User: What is the target?

Reply: A RelE/ParE family toxin from a Burkholderiales type II toxin-antitoxin system. The site is mostly helical, mixing hydrophobic and polar side chains.

User: Here is the target: MTLPANARIQAAQSFVRSVRTVLEFLHRQDGVSAVRRYAVLLAQLNEARELLRGNPAAGRPARFLQAHSVQGRVLAERAAAFAAAHGVPHLRELVLKPYVLLYAHGDDLVLLLALKHERQLVFDLA

And the starting nanobody: QVQLQESGGGLVQAGGSLRLSCTTSGRAALTFVYSWFRQAPGEEREFVGAIDVVAWKTYYADSVKGRFTISRDNAKNTFYLQMNSLKTEDTAVYYCAAGNGTDPRRRSDYDYWGQGTQVTVSS

A model of the two together, with the target as the first chain:
């Protein structure tokens, strides 16, 4: 029997900002539907945190690295350089419908990088 | 219309414990920083503690660190202040607050406030 992984989870500023943007949008919409979507998103993020704490490699390899645009490729290169500099070289995505979570990890550290709607072309990593 | 409602205040002996609750509804439930402030008679309202549910971070005033713990139950839209090792100087009206500001310690960064609940710590 192997012990489950127990990786540290950290949130980059880009992740916090991207999630806050979604929540601010829901705040402006108000109403029962917005409250429900807010609660669902927070639950999805908490479940993702627990999943990645136990299995950092649970997500798929990041597909945004295959971006077609010049801007998309520049962002992909910046993310990869940032991840390597922090010892978390494996970039992955976890689908949290209707969002996609971008993160990087090594063996015992997960760094959450951004959240985007599945219909957005690129992550906001600034 | 009330969007934050405190409960759990009361009279407690020094050294004792008390748990405050704040139930959020409406637009206040669509925020990501939740906090407690307190105000003793003749004093300004002061920061006690906050939780940022996106960054998963907690913040505390130095005077309460190690004694008070803030937490949130997302399913119940309720956040709490667990107060242990209470002192007479903790006597105040306690207010819950919610907002989307960038400084969890700054009163002006909170858009929604409760009506307050009295906590009295007797010697």
């Amino acid at each position: 029997m192997t012990l489950p992984a127990n990786a540290r989870i950290q949130a980059a500023q880009s992740f916090v900002r991207s999630v806050r943007t979604v929540l601010e949008f829901l705040h402006r919409q108000d109403g029962v539907s917005a409250v429900r979507r807010y609660a669902v998103l927070l639950a999805q993020l908490n479940e993702a945190r627990e999943l990645l704490r136990g299995n950092p490699a649970a997500g798929r390899p990041a597909r945004f690295l295959q971006a077609h645009s010049v801007q998309g490729r520049v962002l992909a290169e910046r993310a990869a350089a940032f991840a390597a500099a922090h010892g978390v070289p494996h970039l992955r995505e976890l689908v949290l419908k209707p969002y996609v979570l971008l993160y990087a990890h090594g063996d015992d550290l997960v760094l959450l990088l951004a959240l985007k709607h599945e219909r957005q072309l690129v992550f906001d990593l600034a | 219309q009330v969007q934050l409602q405190e409960s759990g205040g009361g009279l407690v002996q020094a050294g004792g414990s008390l748990r405050l609750s704040c139930t959020t509804s409406g637009r206040a439930a669509l925020t990501f920083v939740y906090s407690w402030f307190r105000q003793a008679p003749g004093e300004e309202r002061e920061f006690v503690g906050a939780i940022d549910v996106v960054a998963w971070k907690t913040y505390y005033a130095d005077s309460v660190k190690g004694r008070f713990t803030i937490s949130r139950d997302n399913a119940k839209n309720t956040f709490y202040l667990q107060m242990n090792s209470l002192k007479t100087e903790d006597t105040a009206v306690y207010y819950c607050a919610a907002g989307n500001g960038t400084d969890p310690r700054r009163r002006s960064d909170y858009d929604y406030w409760g009506q307050g609940t009295q906590v009295t710590v007797s010697s």

How do they meet?

Reply: Mainly through the binder's CDR1 and CDR2 loops. All structures and outcomes here are computed, not measured. Numbering runs sequentially along each chain.

User: Is a binder with tryptophan in place of Leu30, glutamate in place of Tyr34 and glutamine in place of Asp52 an improvement or a regression?

Reply: A predicted regression. The pose shifts, and Trp30 loses leucine's contacts with target His27, Ala34 and Val35. Tyr34's hydrogen bond to target Tyr38 and Asp52's salt bridge to target Arg20 also disappear.

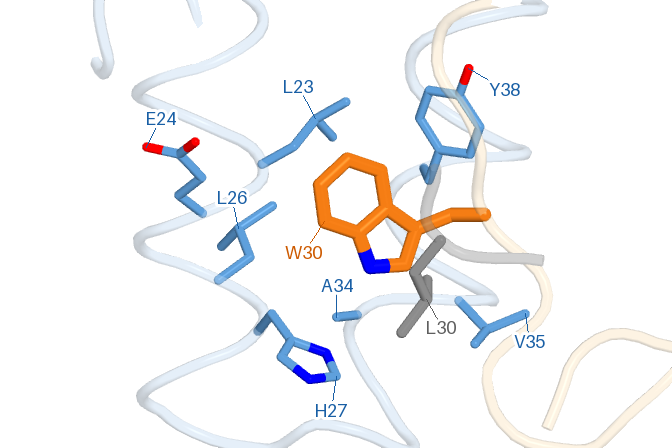
Tryptophan (orange) in place of Leu30 (gray), with target Leu23, His27 and Tyr38 (blue). Only one of the repeated predictions is pictured each time, with dashes for its possible hydrogen bonds; the text follows the consensus of the predictions, so the two can differ.

User: How would binding shift with tryptophan in place of both Leu30 and Phe32?

Reply: It is predicted to weaken. Both positions keep their neighbors, but binder Val53 leaves target Leu42, and binder Tyr112 loses its hydrogen bond to target His27. The larger rings may disturb the fit.

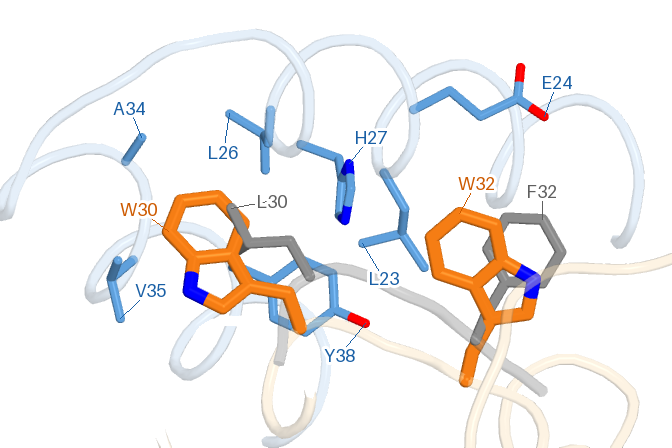
Tryptophans in place of Leu30 and Phe32, with target Leu23 and Tyr38.

User: Does isoleucine in place of both Thr31 and Gly101, with glutamate in place of Asn100, hurt?

Reply: Yes, predicted binding falls sharply. Thr31's backbone hydrogen-bonds to target Tyr38 in the parent sequence, while the other two are peripheral. The candidate cannot be placed reliably, leaving the cause unclear.

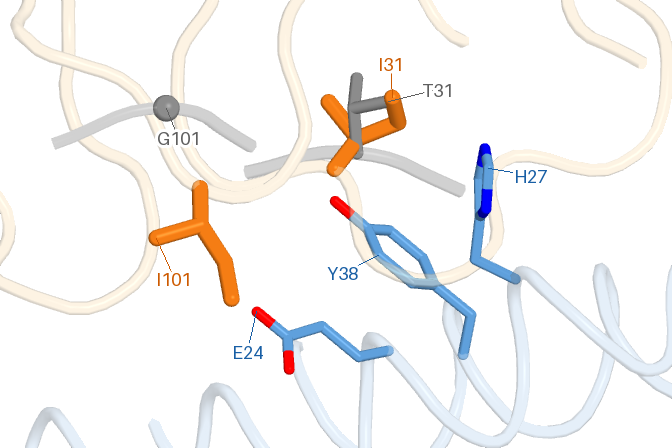
Isoleucines in place of Thr31 and Gly101, overlaid on the parent pose, with target His27 and Tyr38.

User: Is isoleucine in place of Leu30, glutamine in place of Val33 and asparagine in place of Val54 a step forward or back?

Reply: Back, by prediction. Ile30 keeps leucine's contacts, and Gln33 loses a marginal one. Asn54 hydrogen-bonds to target Val16's backbone instead of packing against that residue, perhaps a poor trade on a hydrophobic patch.

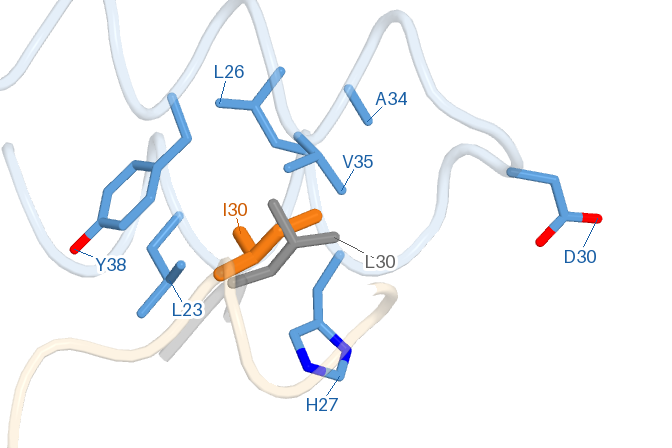
Isoleucine in place of Leu30, with target Leu23, Val35 and Tyr38.

User: What happens with threonine in place of Arg27, tyrosine in place of Ala29 and phenylalanine in place of Tyr34?

Reply: Modelled binding weakens greatly, with no dependable pose. Losing Arg27's salt bridge to target Asp30 or Tyr34's hydrogen bond could contribute, as could the bulk of Tyr29.

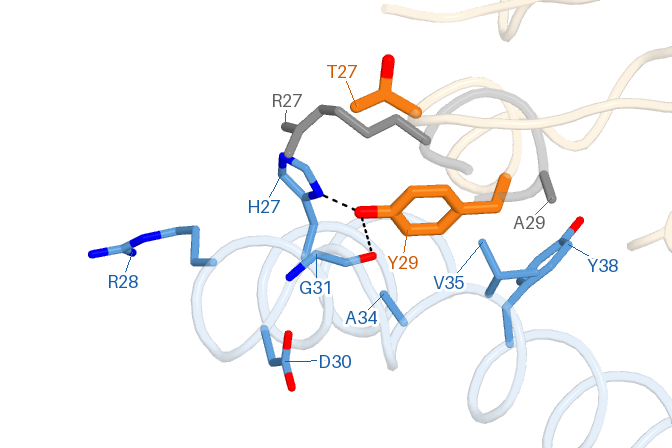
Tyrosine in place of Ala29 and threonine in place of Arg27, with target Asp30 and Val35.

User: Do histidine in place of Tyr34, isoleucine in place of Val53 and proline in place of Gly101 hurt?

Reply: No, they are predicted to help, and this becomes the parent sequence. Ile53 still meets target Leu42, Pro101 stays peripheral, and His34 drops the bond to target Tyr38. Binder Leu30, Phe32 and Val54 gain target Leu23, Val16 and Phe15, respectively. That hydrophobic packing may outweigh the losses, which include Asp52's salt bridge.

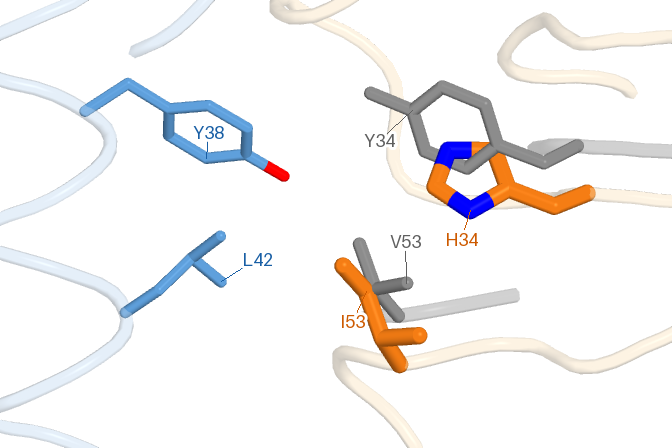
Isoleucine in place of Val53 and histidine in place of Tyr34, with target Tyr38 and Leu42.

User: Is leucine in place of Thr31, with aspartate in place of Phe32, better or worse?

Reply: Worse, as modelled. Leu31 loses the backbone bond to target Tyr38. Asp32 bonds to that tyrosine and pairs with target Arg20, but this may not repay phenylalanine's lost packing against target Val16 and Leu23.

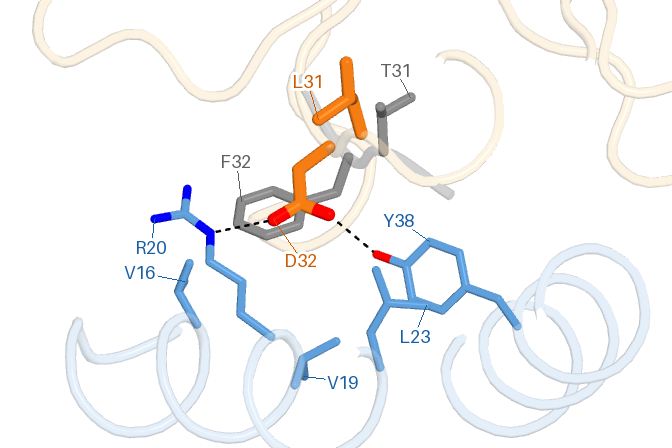
Aspartate in place of Phe32 and leucine in place of Thr31, with target Arg20 and Tyr38.

User: How would binding respond to alanine in place of Arg27, histidine in place of Leu30 and methionine in place of Phe32?

Reply: It is expected to weaken severely. No trustworthy pose emerges. Alanine cannot reproduce Arg27's bond to target His27's backbone, and polar histidine may suit Leu30's largely hydrophobic surroundings poorly.

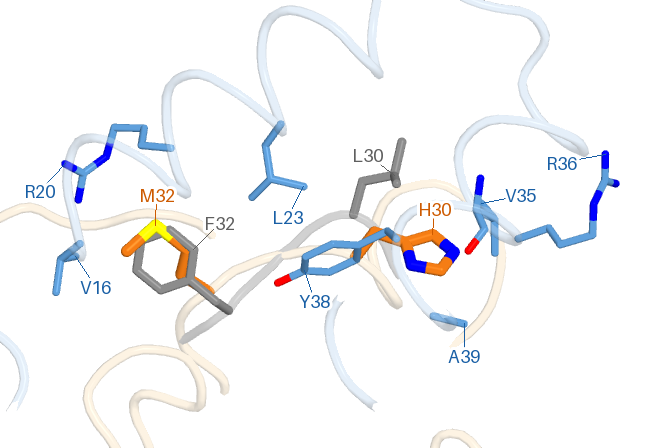
Histidine in place of Leu30 and methionine in place of Phe32, overlaid on the parent pose, with target Leu23 and Tyr38.

User: Do threonine in place of Arg27, leucine in place of Ala55 and glutamine in place of Pro101 hurt?

Reply: Yes, computed binding declines. Leu55 gains packing against target Val16, but Thr27 rests against target His27 without arginine's hydrogen bond. Gln101 makes no lasting contact, and binder Leu30 loses target Leu23.

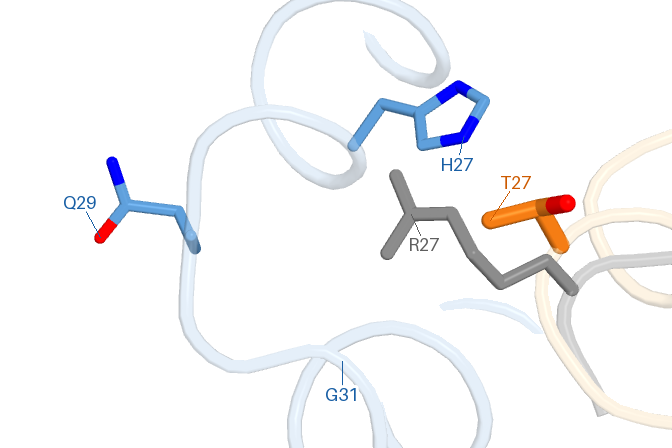
Threonine in place of Arg27, with target His27 and Gln29.

User: Is leucine in place of Ala29, with isoleucine in place of Phe32, an improvement or a regression?

Reply: A predicted improvement, and both mutations carry forward. Leu29 offers target Val35 a larger hydrophobic partner. Ile32 keeps target Arg20 and Leu23 while exchanging Val16 for Val19. Either mutation could improve the fit.

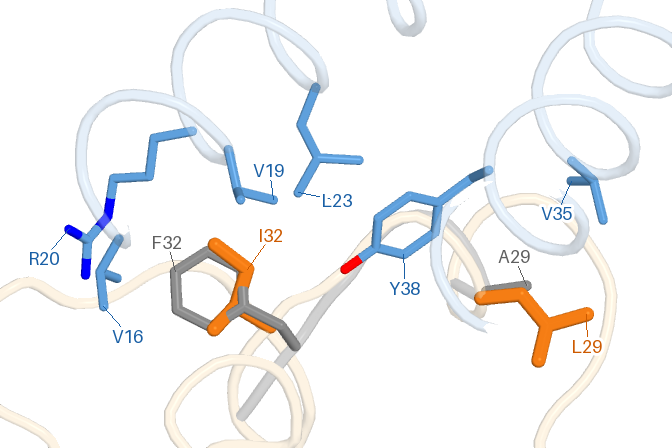
Isoleucine in place of Phe32 and leucine in place of Ala29, with target Val19, Leu23 and Val35.

User: How would binding shift with valine in place of Ile53 and aspartate in place of Thr102?

Reply: Essentially no shift is predicted, so the parent sequence stays. Valine also reaches target Leu42. Asp102 turns a glancing contact with target Arg20 into a salt bridge, without net benefit to the candidate.

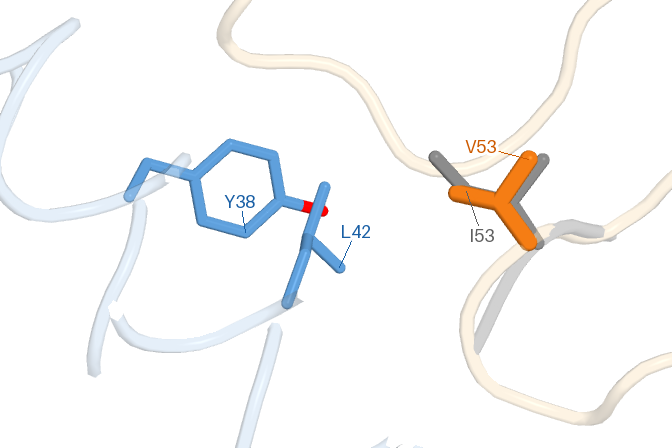
Valine in place of Ile53, with target Tyr38 and Leu42.

User: Do glutamate in place of Val54 and aspartate in place of Trp56 hurt?

Reply: Yes, predicted binding drops steeply, and the pose is uncertain. In the parent sequence, Val54 meets target Phe15 and Val19, while Trp56 covers target Leu45, Arg49 and Leu112. Burying charges on this mostly hydrophobic surface is probably costly.

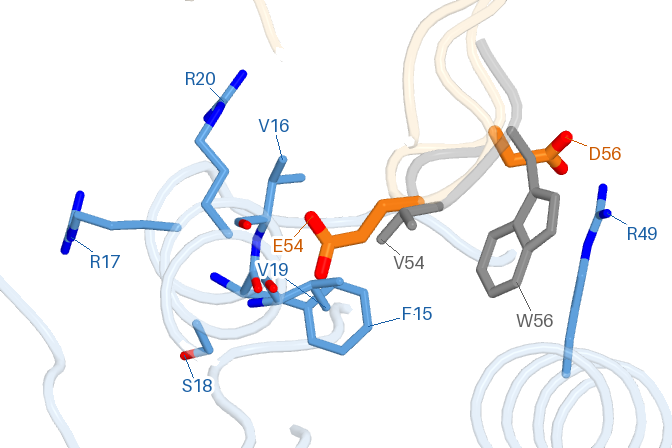
Aspartate in place of Trp56 and glutamate in place of Val54, overlaid on the parent pose, with target Phe15, Val19 and Arg49.

User: Are phenylalanine in place of Leu30, tyrosine in place of Trp56 and glutamine in place of Pro101 a gain or a loss?

Reply: A large predicted loss. Two well-packed side chains change shape, along with a proline whose backbone now bonds to target Arg20 in the parent sequence. Without a reliable pose, contacts cannot explain more.

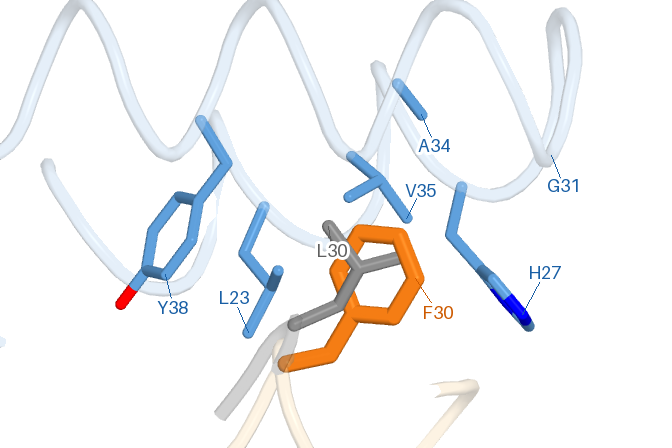
Phenylalanine in place of Leu30, with target His27, Val35 and Tyr38.

User: What follows from phenylalanine in place of Trp56 and tyrosine in place of Pro101?

Reply: Weaker predicted binding. Phe56 touches target Ile9 and Arg49 but loses Leu45 and Leu112, and lacks the ring NH for bonding to target Asn46. Tyr101 loses the backbone bond to target Arg20.

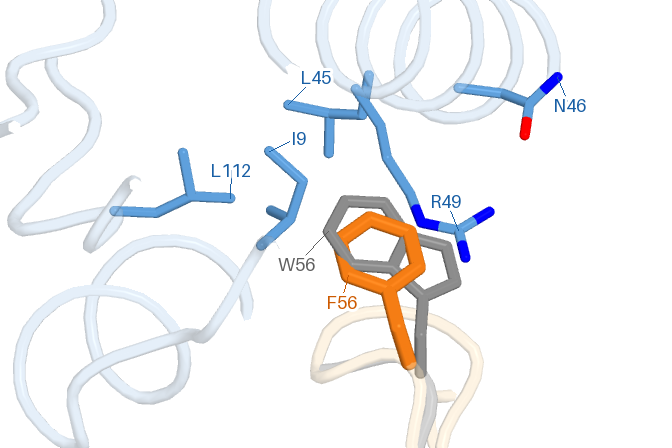
Phenylalanine in place of Trp56, with target Ile9, Asn46 and Arg49.

User: Do tyrosine in place of His34, asparagine in place of Asp52 and glycine in place of Pro101 hurt?

Reply: No, they improve predicted binding and are kept. None holds a firm target contact, and Gly101 gives up proline's backbone bond. Binder Val54 gains target Val16, but contacts otherwise explain little.

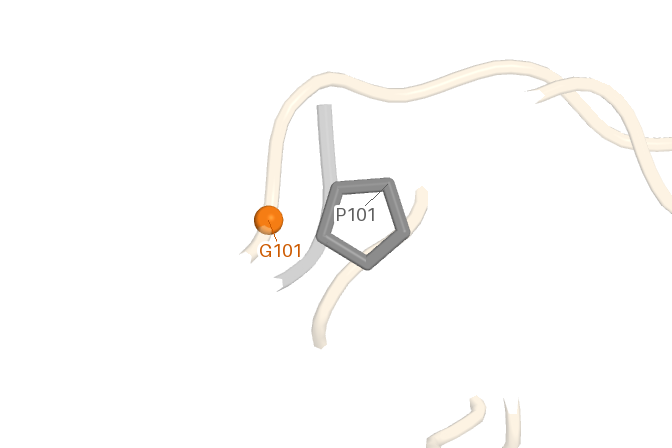
Glycine in place of Pro101, with no target residue near enough to draw.

User: Which candidate is best overall?

Reply: That last one, predicted to bind far better than the start, with a confidently modelled interface: QVQLQESGGGLVQAGGSLRLSCTTSGRALLTIVYSWFRQAPGEEREFVGAINIVAWKTYYADSVKGRFTISRDNAKNTFYLQMNSLKTEDTAVYYCAAGNGTDPRRRSDYDYWGQGTQVTVSS

It differs from the start at Leu29, Ile32, Asn52 and Ile53.

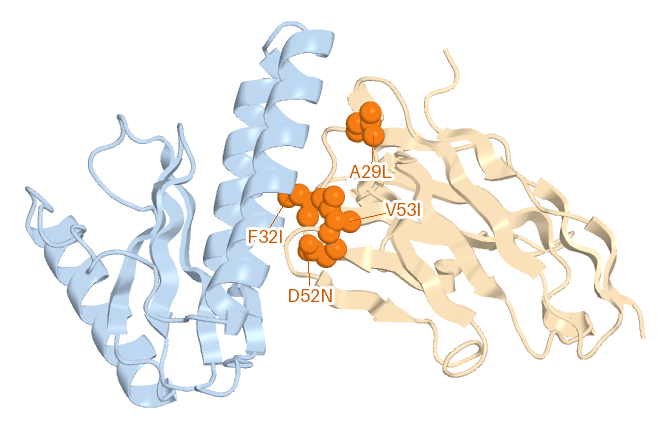
The final complex, target pale blue and binder pale orange, with side chains that differ from the start as orange spheres.

User: What does this target want from a binder?

Reply: The predictions favor aliphatic side chains in CDR1: Leu29 against target Val35, Leu30 among target Leu23, His27 and Tyr38, and Ile32 beside target Val19. Arg27's side chain and Thr31's backbone add hydrogen bonds. In CDR2, they favor isoleucine or valine at 53 against target Leu42, Val54 on target Phe15, Val16 and Val19, and Trp56 covering target Leu45 and Leu112 while bonding to Asn46.

They disfavor candidates with aromatic rings at binder position 30, polar or charged residues at 32 or 54, or replacements for Arg27 or Trp56. Because the mutations come in groups, each preference is an inference.